Client: The target is general stress protein 18 from Lactobacillales.

Target sequence: MAKVAVVLTDLFEDVEFTSPRDALVEAGHEVVVVGFEKGTTVTGKKEKASVEIDIGIDEANPKDFDALLIPGGYSPDQLRDDERFLDFVRHFSNEKKFIFSICHAPQLLVNADVIRGKDLTSVSQVSVDVKNAGGNFIDKAVVIDDSGLISSRTPDDLEDFNEAILNALNK

Starting minibinder: ELEERVRMFKRDYRKAVEEYKRHAAMIVNHAKENGSIELMKKQLRHAFRRFEGRVEKLLKKYLG

Predicted complex (target, then binder):
């Protein structure tokens, strides 16, 4: 059983959270939603998922978590402005813990400066940002980097993304 | 000493204002495309609360 942190705020891509969350919970893992403030309900950009923040970023100790999930949508673009979330992400990279990234999520990884020299994918709109930050962009449904960075592009990749996530956590 | 602390407060306060404006613009632009005014209002309140929290921390850090 792994404890997976999800960093999240308003306008996330609904299924990029709900799909991997459901897969993780069904496999017996714990999912903890880390946001700006505990108890706030954030809503996805498709208005199909509403999620209560389990713990605020000021209270979340990254050492308590085995892996990090970063859904896309407009959520990463808001989180990337906040150094507290950047420091949170850096812990997982520095400790070689898994980071599961989909769609726009690399916006946050770029600001945290944790992708240089790593293989990853993203939604096409972010690919130039990935390359400019020193990442090796690969246009595939799932890209697995030796560091534990696992990435996918869009909701169409979710089946493959979830499989890769569950395989990684079973090791 | 005070002059330096006020200068640093102003620098970081301006950053907080720009971040709030970015998040608010994102929320408004999304709502225009999707028409959900009630969620827009809720999300704008979230963005403003983040800004308020940022300012309170800046006051403590540099001036308190």
């Amino acid at each position: 059983m792994a404890k997976v942190a999800v960093v999240l705020t308003d306008l996330f891509e609904d299924v990029e959270f709900t799909s991997p969350r459901d897969a993780l919970v069904e496999a017996g893992h714990e999912v903890v939603v880390v946001g700006f403030e505990k108890g706030t309900t954030v809503t996805g950009k498709k208005e199909k998922a509403s999620v209560e923040i389990d713990i605020g970023i000021d209270e979340a100790n990254p050492k308590d978590f085995d892996a990090l999930l970063i859904p896309g949508g407009y959520s990463p673009d808001q989180l990337r402005d906040d150094e507290r979330f950047l420091d949170f992400v850096r812990h997982f990279s520095n400790e070689k813990k898994f980071i599961f990234s989909i769609c726009h999520a690399p916006q946050l990884l770029v600001n945290a400066d944790v992708i240089r020299g790593k293989d990853l994918t993203s939604v096409s709109q972010v690919s130039v940002d990935v390359k400019n930050a020193g990442g090796n962009f690969i246009d595939k449904a799932v890209v697995i980097d030796d560091s534990g960075l696992i990435s996918s592009r869009t909701p169409d990749d979710l089946e493959d993304f979830n499989e890769a996530i569950l395989n990684a956590l079973n090791k | 000493e005070l002059e330096e602390r006020v200068r640093m407060f102003k620098r970081d306060y301006r950053k907080a204002v720009e971040e709030y404006k970015r998040h608010a613009a994102m929320i408004v632009n999304h709502a225009k495309e999707n028409g959900s005014i009630e969620l827009m209002k809720k999300q704008l309140r979230h963005a403003f609360r983040r800004f308020e929290g940022r300012v309170e921390k800046l006051l403590k850090k540099y001036l308190g």

Consultant: Every structure and binding effect discussed here is computed rather than measured.

Client: The first variant puts tyrosine in place of Ile27 in the binder's first helix and glutamine in place of Ser36 in its loop. The originals only graze target Leu11 and Glu47, respectively. Can this pair be regarded as beneficial?

Consultant: No, it is predicted to be inconsequential. Tyr27 rests against target Asp10, Leu11 and Gln78, hydrogen bonding to the last, and Gln36 meets Glu47. However, binder Met26 and His30 lose touch with target Tyr74, so gains and losses may cancel. The starting sequence remains the working design.

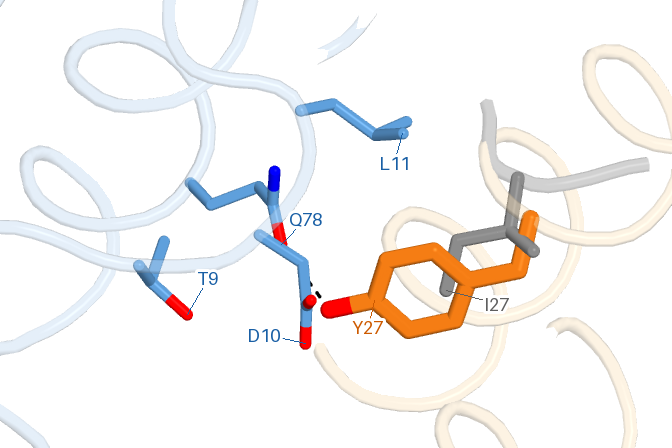
Tyrosine (orange) in place of binder Ile27 (gray), with target Asp10, Leu11 and Gln78 (blue). Dashes in these pictures mark polar contacts in a single prediction; the text goes by what most predictions agree on, which may be fewer bonds.

Client: Binder Arg22, in the first helix, forms salt bridges with target Asp77 and Asp81 and hydrogen bonds to the Asp77 backbone. How would you categorise alanine in its place?

Consultant: Strongly affinity-reducing, by prediction. No reliable binding pose emerges, probably because a methyl group offers those aspartates neither positive charge nor hydrogen bonds.

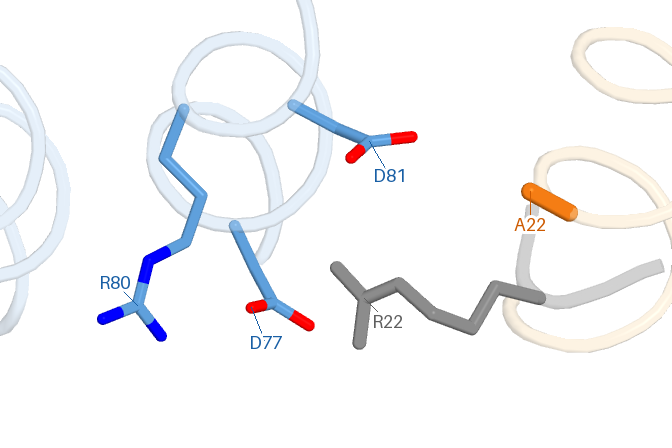
Alanine in place of Arg22, beside target Asp77, Arg80 and Asp81.

Client: Leu39, in the binder's second helix, lies against target Thr43 and Glu47. Does arginine in its place weaken or strengthen binding?

Consultant: It greatly weakens predicted binding, and the binder cannot be placed with confidence. Despite the nearby glutamate, this spot may need compact hydrophobic packing more than a long, charged side chain.

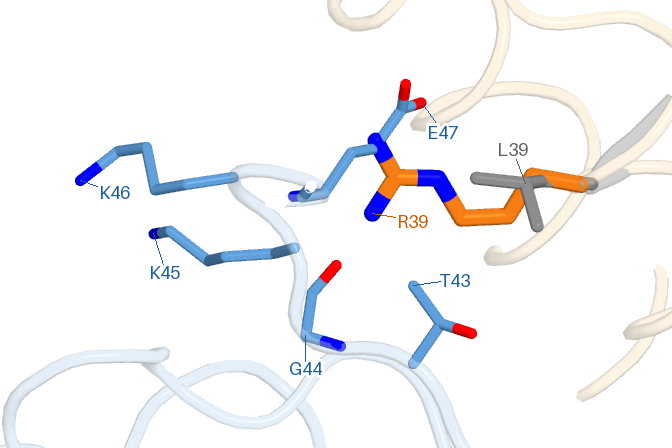
Arginine in place of Leu39, overlaid on the earlier pose near target Thr43 and Glu47.

Client: Take tyrosine in place of His46 and asparagine in place of Arg49, both in the second helix. His46 hydrogen bonds to target Asp10 and touches Thr40, while Arg49 pairs with target Glu37. Would this bind better or worse?

Consultant: Far worse than the working design, as modelled. The pose is uncertain. Both polar attachments may be disrupted, but this variant cannot separate their contributions.

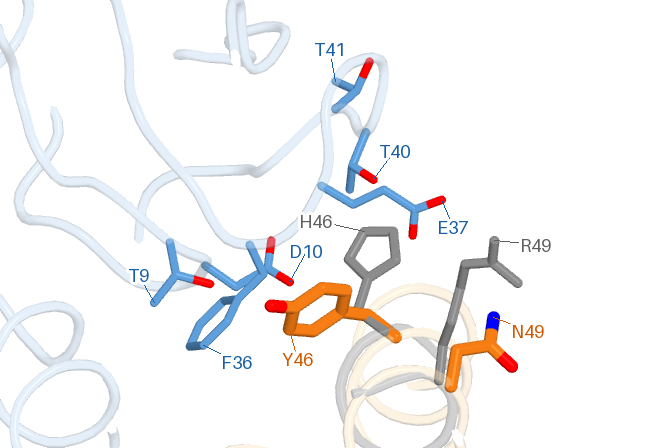
Tyrosine in place of His46 and asparagine in place of Arg49, overlaid on the earlier pose near target Asp10, Glu37 and Thr40.

Client: Binder Glu19, in the first helix, sits against target Asp81. Is a variant with alanine in its place worth synthesizing for tighter binding?

Consultant: Yes, likely so. It is predicted to bind better and becomes the working design. Ala19 still touches Asp81, binder Arg54 gains a hydrogen bond to that residue's backbone, and binder Met26 reaches target Leu11, though binder His30 leaves target Tyr74. Removing a negative charge beside an aspartate plausibly relieves repulsion.

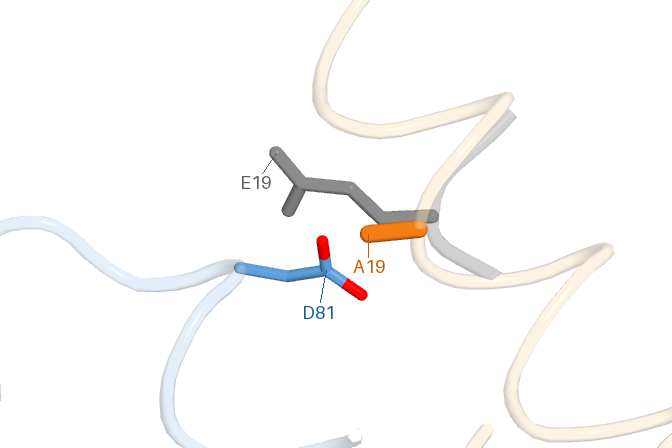
Alanine in place of Glu19, beside target Asp81.

Client: Binder Gln43, in the second helix, leans on target Asp10. Is methionine in its place beneficial for engaging the target?

Consultant: No, it is predicted to be highly detrimental. Methionine removes a polar amide, but there is no dependable pose to show whether that is the cause.

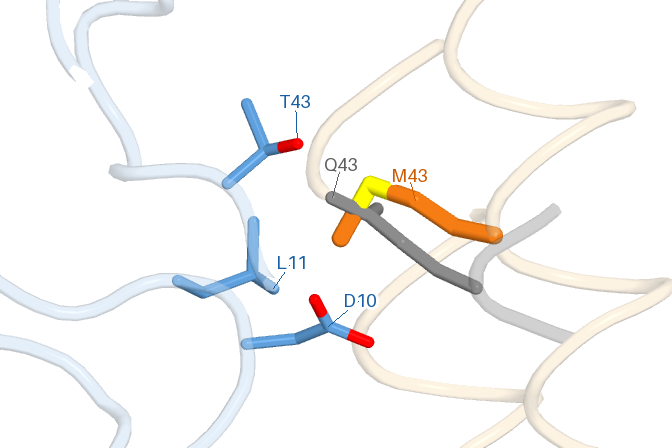
Methionine in place of Gln43, with target Asp10, Leu11 and Thr43.

Client: Categorise threonine in place of Ile27 together with methionine in place of Arg49. In the working design, the originals just brush target Leu11 and Glu37, respectively.

Consultant: Sharply affinity-reducing in the prediction, with no settled pose. Such light contacts do not explain the drop. Threonine's weaker helix preference or the lost positive charge might contribute.

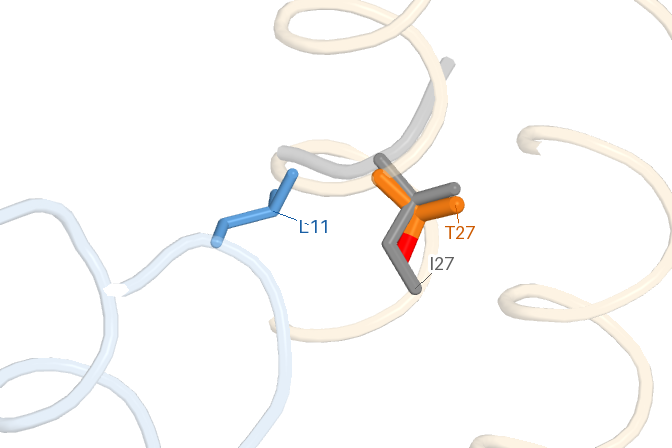
Threonine in place of Ile27, overlaid on the earlier pose near target Leu11.

Client: Does leucine in place of Gln43, which touches target Asp10, weaken or strengthen binding?

Consultant: It greatly weakens the computed binding of this working design. The binder's placement is unreliable, so the contacts supply no explanation.

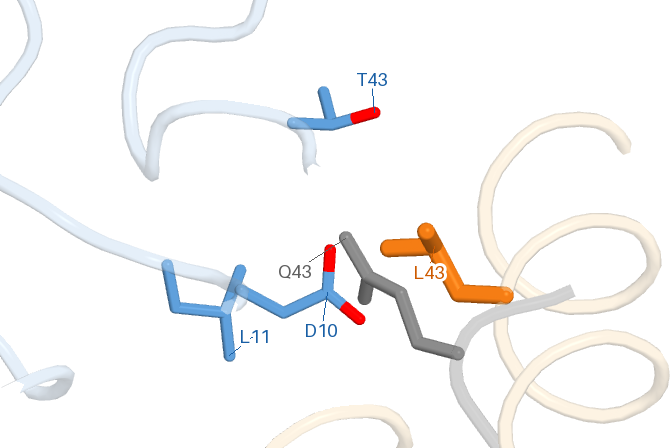
Leucine in place of Gln43, with target Asp10, Leu11 and Thr43.

Client: Binder Arg50, in the second helix, lies on target Phe36 and hydrogen bonds to Gln78. Would isoleucine in its place bind better or worse?

Consultant: Much worse, according to the prediction. Ile50 keeps the Phe36 contact but cannot bond to Gln78, and binder Arg22 and Arg54 lose their hydrogen bonds to the target backbone. Arginine seems useful for combining a stem that packs with a far-reaching polar tip.

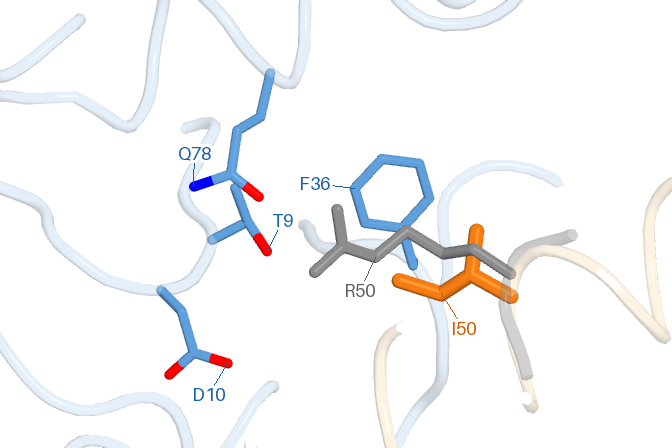
Isoleucine in place of Arg50, near target Phe36 and Gln78.

Client: Consider tyrosine in place of His46 alone, changing the residue that bonds to target Asp10 and touches Thr40. Is that worth making?

Consultant: No, it is expected to bind far worse. No convincing pose appears even with binder Arg49 retained. The larger ring may not fit where histidine makes its hydrogen bond.

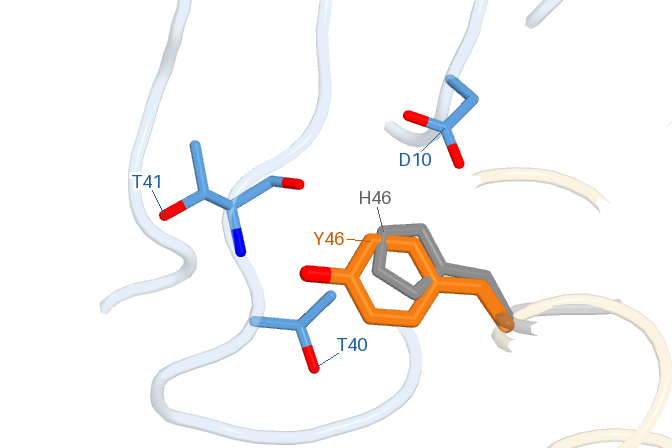
Tyrosine in place of His46, overlaid on the earlier pose near target Asp10, Thr40 and Thr41.

Client: Next is glutamine in place of His30 with methionine in place of Gln43. His30, in the first helix, touches target Leu11 and Lys45 and bonds to the Lys45 backbone, while Gln43 meets target Asp10. Can the pair be called beneficial?

Consultant: No, it is modelled as severely detrimental, with the pose unresolved. The methionine edit already does comparable harm alone, so this says little about position 30.

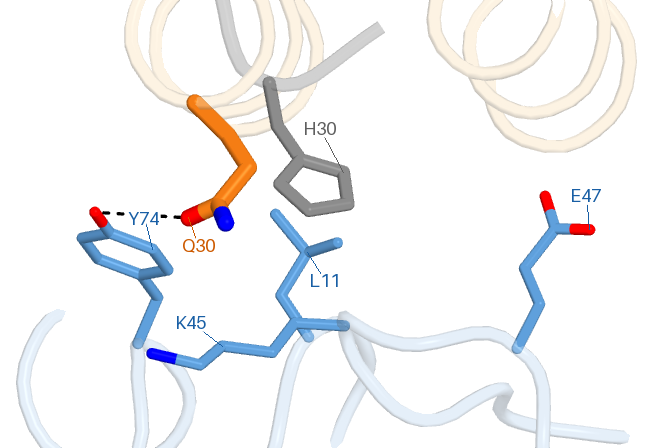
Glutamine in place of His30, with target Leu11, Lys45, Glu47 and Tyr74.

Client: How would you class asparagine in place of Ser36 with arginine in place of Lys57? Ser36 skims target Glu47. Lys57, late in the second helix, forms a salt bridge with target Asp58 and sits near the like-charged Arg84.

Consultant: Affinity-enhancing, by prediction, so both edits join Ala19 in the working design. Binder Asn36 and Asn34 now hydrogen bond to target Glu47, which may steady the loop. Arg57 gives up the salt bridge but lies against target Arg84, as flat guanidinium groups can despite their charges. Neither edit can be credited separately.

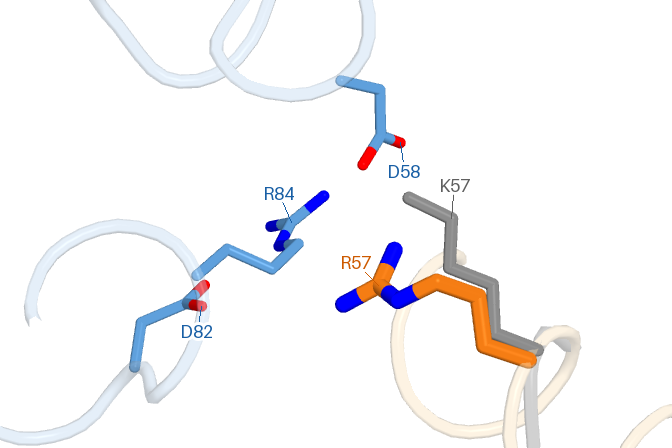
Arginine in place of Lys57, near target Asp58, Asp82 and Arg84.

Client: Binder Arg49 now pairs with target Glu37, and Arg50 meets target Phe36 and Gln78. Does glutamate in place of Arg49, with lysine in place of Arg50, weaken or strengthen binding?

Consultant: Predicted binding weakens drastically, leaving no trustworthy pose. Glutamate probably repels Glu37, and lysine may not reproduce arginine's hydrogen bonding, though their shares are unknown.

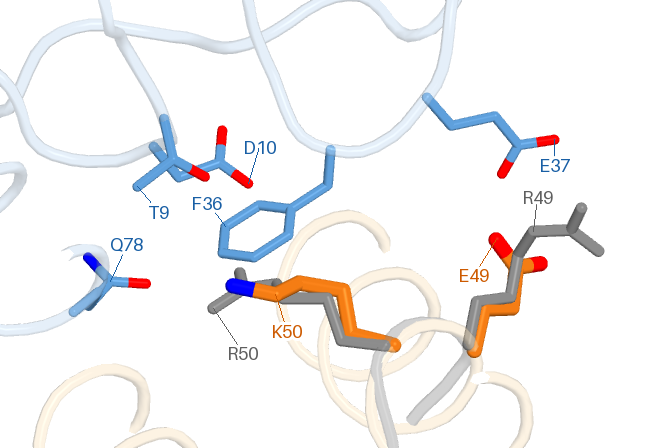
Glutamate in place of Arg49 and lysine in place of Arg50, overlaid on the earlier pose near target Phe36, Glu37 and Gln78.

Client: Binder Asn34, ending the first helix, bonds to target Glu47, and His46 engages target Asp10 and Thr40. Would aspartate in place of Asn34 with lysine in place of His46 bind better or worse?

Consultant: Worse than the working design, as computed. Lys46 makes a salt bridge with target Asp10 and bonds to the Thr41 backbone, but Asp34 sets a negative charge beside Glu47. That repulsion, the loss of histidine's packing, or both may outweigh the new bonds.

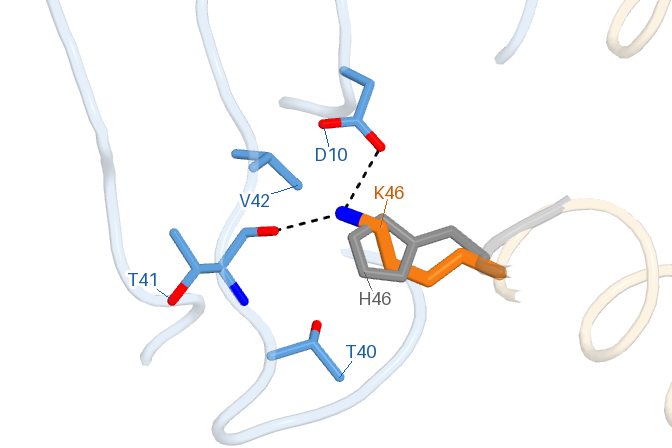
Lysine in place of His46, with target Asp10, Thr40 and Thr41.

Client: Binder Gln43 still rests on target Asp10. Is leucine in its place worth synthesizing in the current working design?

Consultant: Probably not, since predicted binding looks unchanged. Leu43 touches target Asp10 and Leu11, while binder Met26 loses Leu11. The same edit is very damaging without Asn36 and Arg57, so tolerance here appears to depend on the rest of the interface. Gln43 stays.

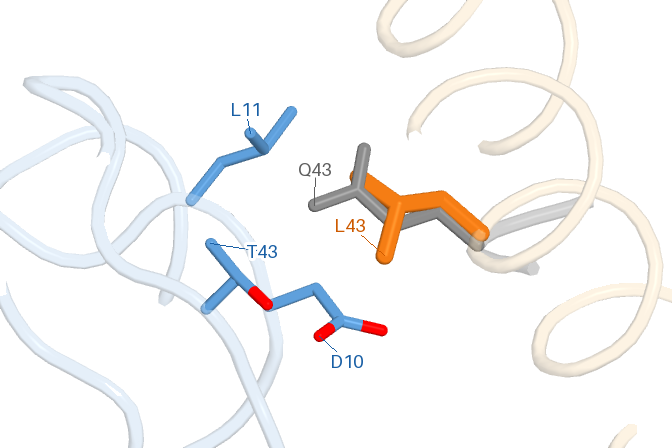
Leucine in place of Gln43, beside target Asp10, Leu11 and Thr43.

Client: Is glutamine in place of His30 beneficial alongside lysine in place of Gln43? His30 currently contacts target Leu11, Tyr74 and Lys45, including its backbone, and Gln43 touches target Asp10.

Consultant: No, the pair is predicted to be very detrimental. The binder finds no clear placement, despite the positive charge offered to Asp10. Losing histidine's ring may matter, but neither edit is isolated.

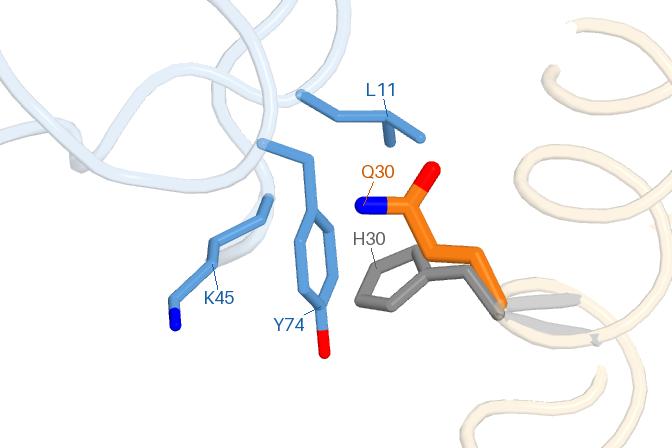
Glutamine in place of His30, overlaid on the earlier pose near target Leu11, Lys45 and Tyr74.

Client: Categorise histidine in place of Met26 with methionine in place of Asn36. Met26, in the first helix, nestles among target Leu11, Tyr74, Asp77 and Gln78, while Asn36 bonds to target Glu47.

Consultant: Heavily affinity-reducing, as modelled. His26 only grazes Asp77, and Met36 touches Glu47 without a hydrogen bond. Binder Arg22 and His23 also lose their bonds to the target backbone. Flexible, nonpolar Met26 may seat the first helix, although the loop edit could share the blame.

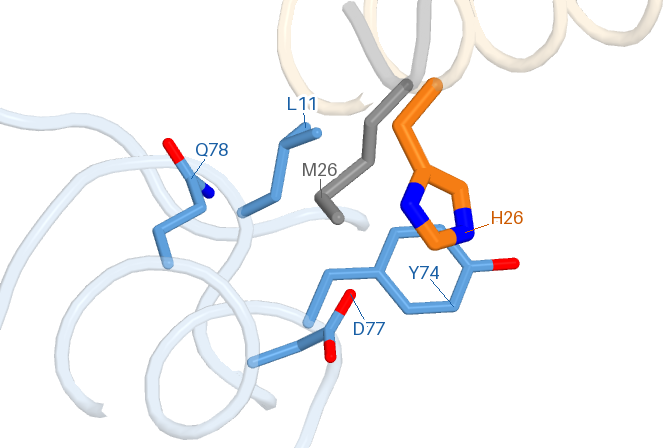
Histidine in place of Met26, among target Leu11, Tyr74, Asp77 and Gln78.

Client: Take histidine in place of Gln43, which touches target Asp10, and tyrosine in place of Arg50, which engages target Phe36 and Gln78. Better or worse?

Consultant: Worse, in the prediction. His43 contacts target Asp10 and Leu11, and Tyr50 lies against target Phe36 and Glu37, but the hydrogen bond to Gln78 disappears. The added packing seemingly fails to compensate, though either edit could contribute.

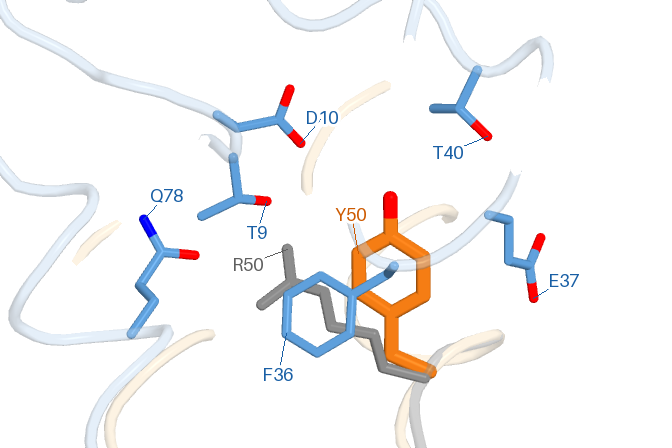
Tyrosine in place of Arg50, near target Phe36, Glu37 and Gln78.

Client: Does tyrosine in place of Arg22 weaken or strengthen binding? The arginine bridges target Asp77 and Asp81 and bonds to the Asp77 backbone.

Consultant: It weakens predicted binding. Tyr22 touches and hydrogen bonds to Asp77, but the salt bridges vanish, and binder His23 loses its bond to the target Gln78 backbone. A neutral donor apparently replaces only part of what arginine supplies.

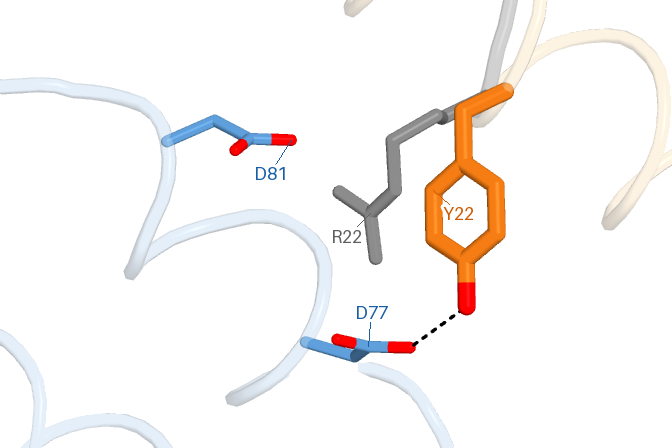
Tyrosine in place of Arg22, beside target Asp77 and Asp81.

Client: Which design comes out best overall?

Consultant: The one with alanine in place of Glu19, asparagine in place of Ser36 and arginine in place of Lys57. It is predicted to bind far better than the start, with a confidently modelled interface.

Final sequence: ELEERVRMFKRDYRKAVEAYKRHAAMIVNHAKENGNIELMKKQLRHAFRRFEGRVERLLKKYLG

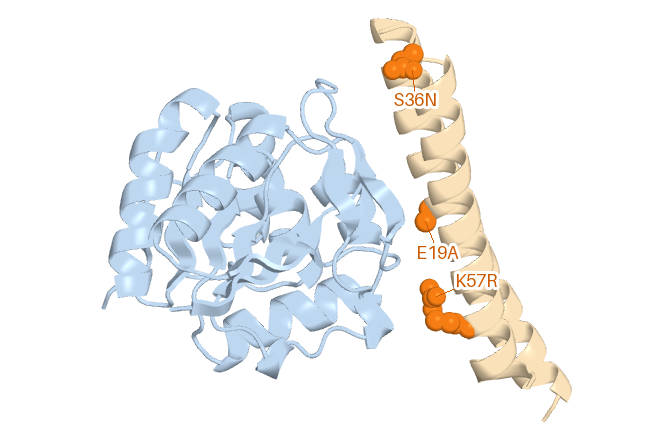
The final complex, with the target pale blue, the binder pale orange and side chains that differ from the start as orange spheres.

Client: What does this target want from a binder?

Consultant: The predictions favor positive charges and hydrogen bond donors fitted closely to a largely acidic surface. On the binder's first helix, that means Arg22 against target Asp77 and Asp81, His23 bonding to target Gln78 and Asp81, and a small, neutral residue at position 19. Flexible Met26 and the His30 ring cover target Leu11 and Tyr74, although their edits are only seen in pairs. Around the loop, the neutral amides of Asn34 and Asn36 suit target Glu47.

On the second helix, they favor hydrophobic Leu39 against target Thr43, His46 bonding to target Asp10, Arg49 facing target Glu37, and Arg50 spanning target Phe36 and Gln78. Glutamine is the safest choice at position 43, and Arg57 is supported only together with Asn36.

They argue against placing acids beside the target's carboxylates, a bulky ring at position 46, and trading hydrogen bonds for packing alone. Positive charge also needs the proper site, since arginine at position 39 sharply lowers predicted binding even with a target glutamate nearby.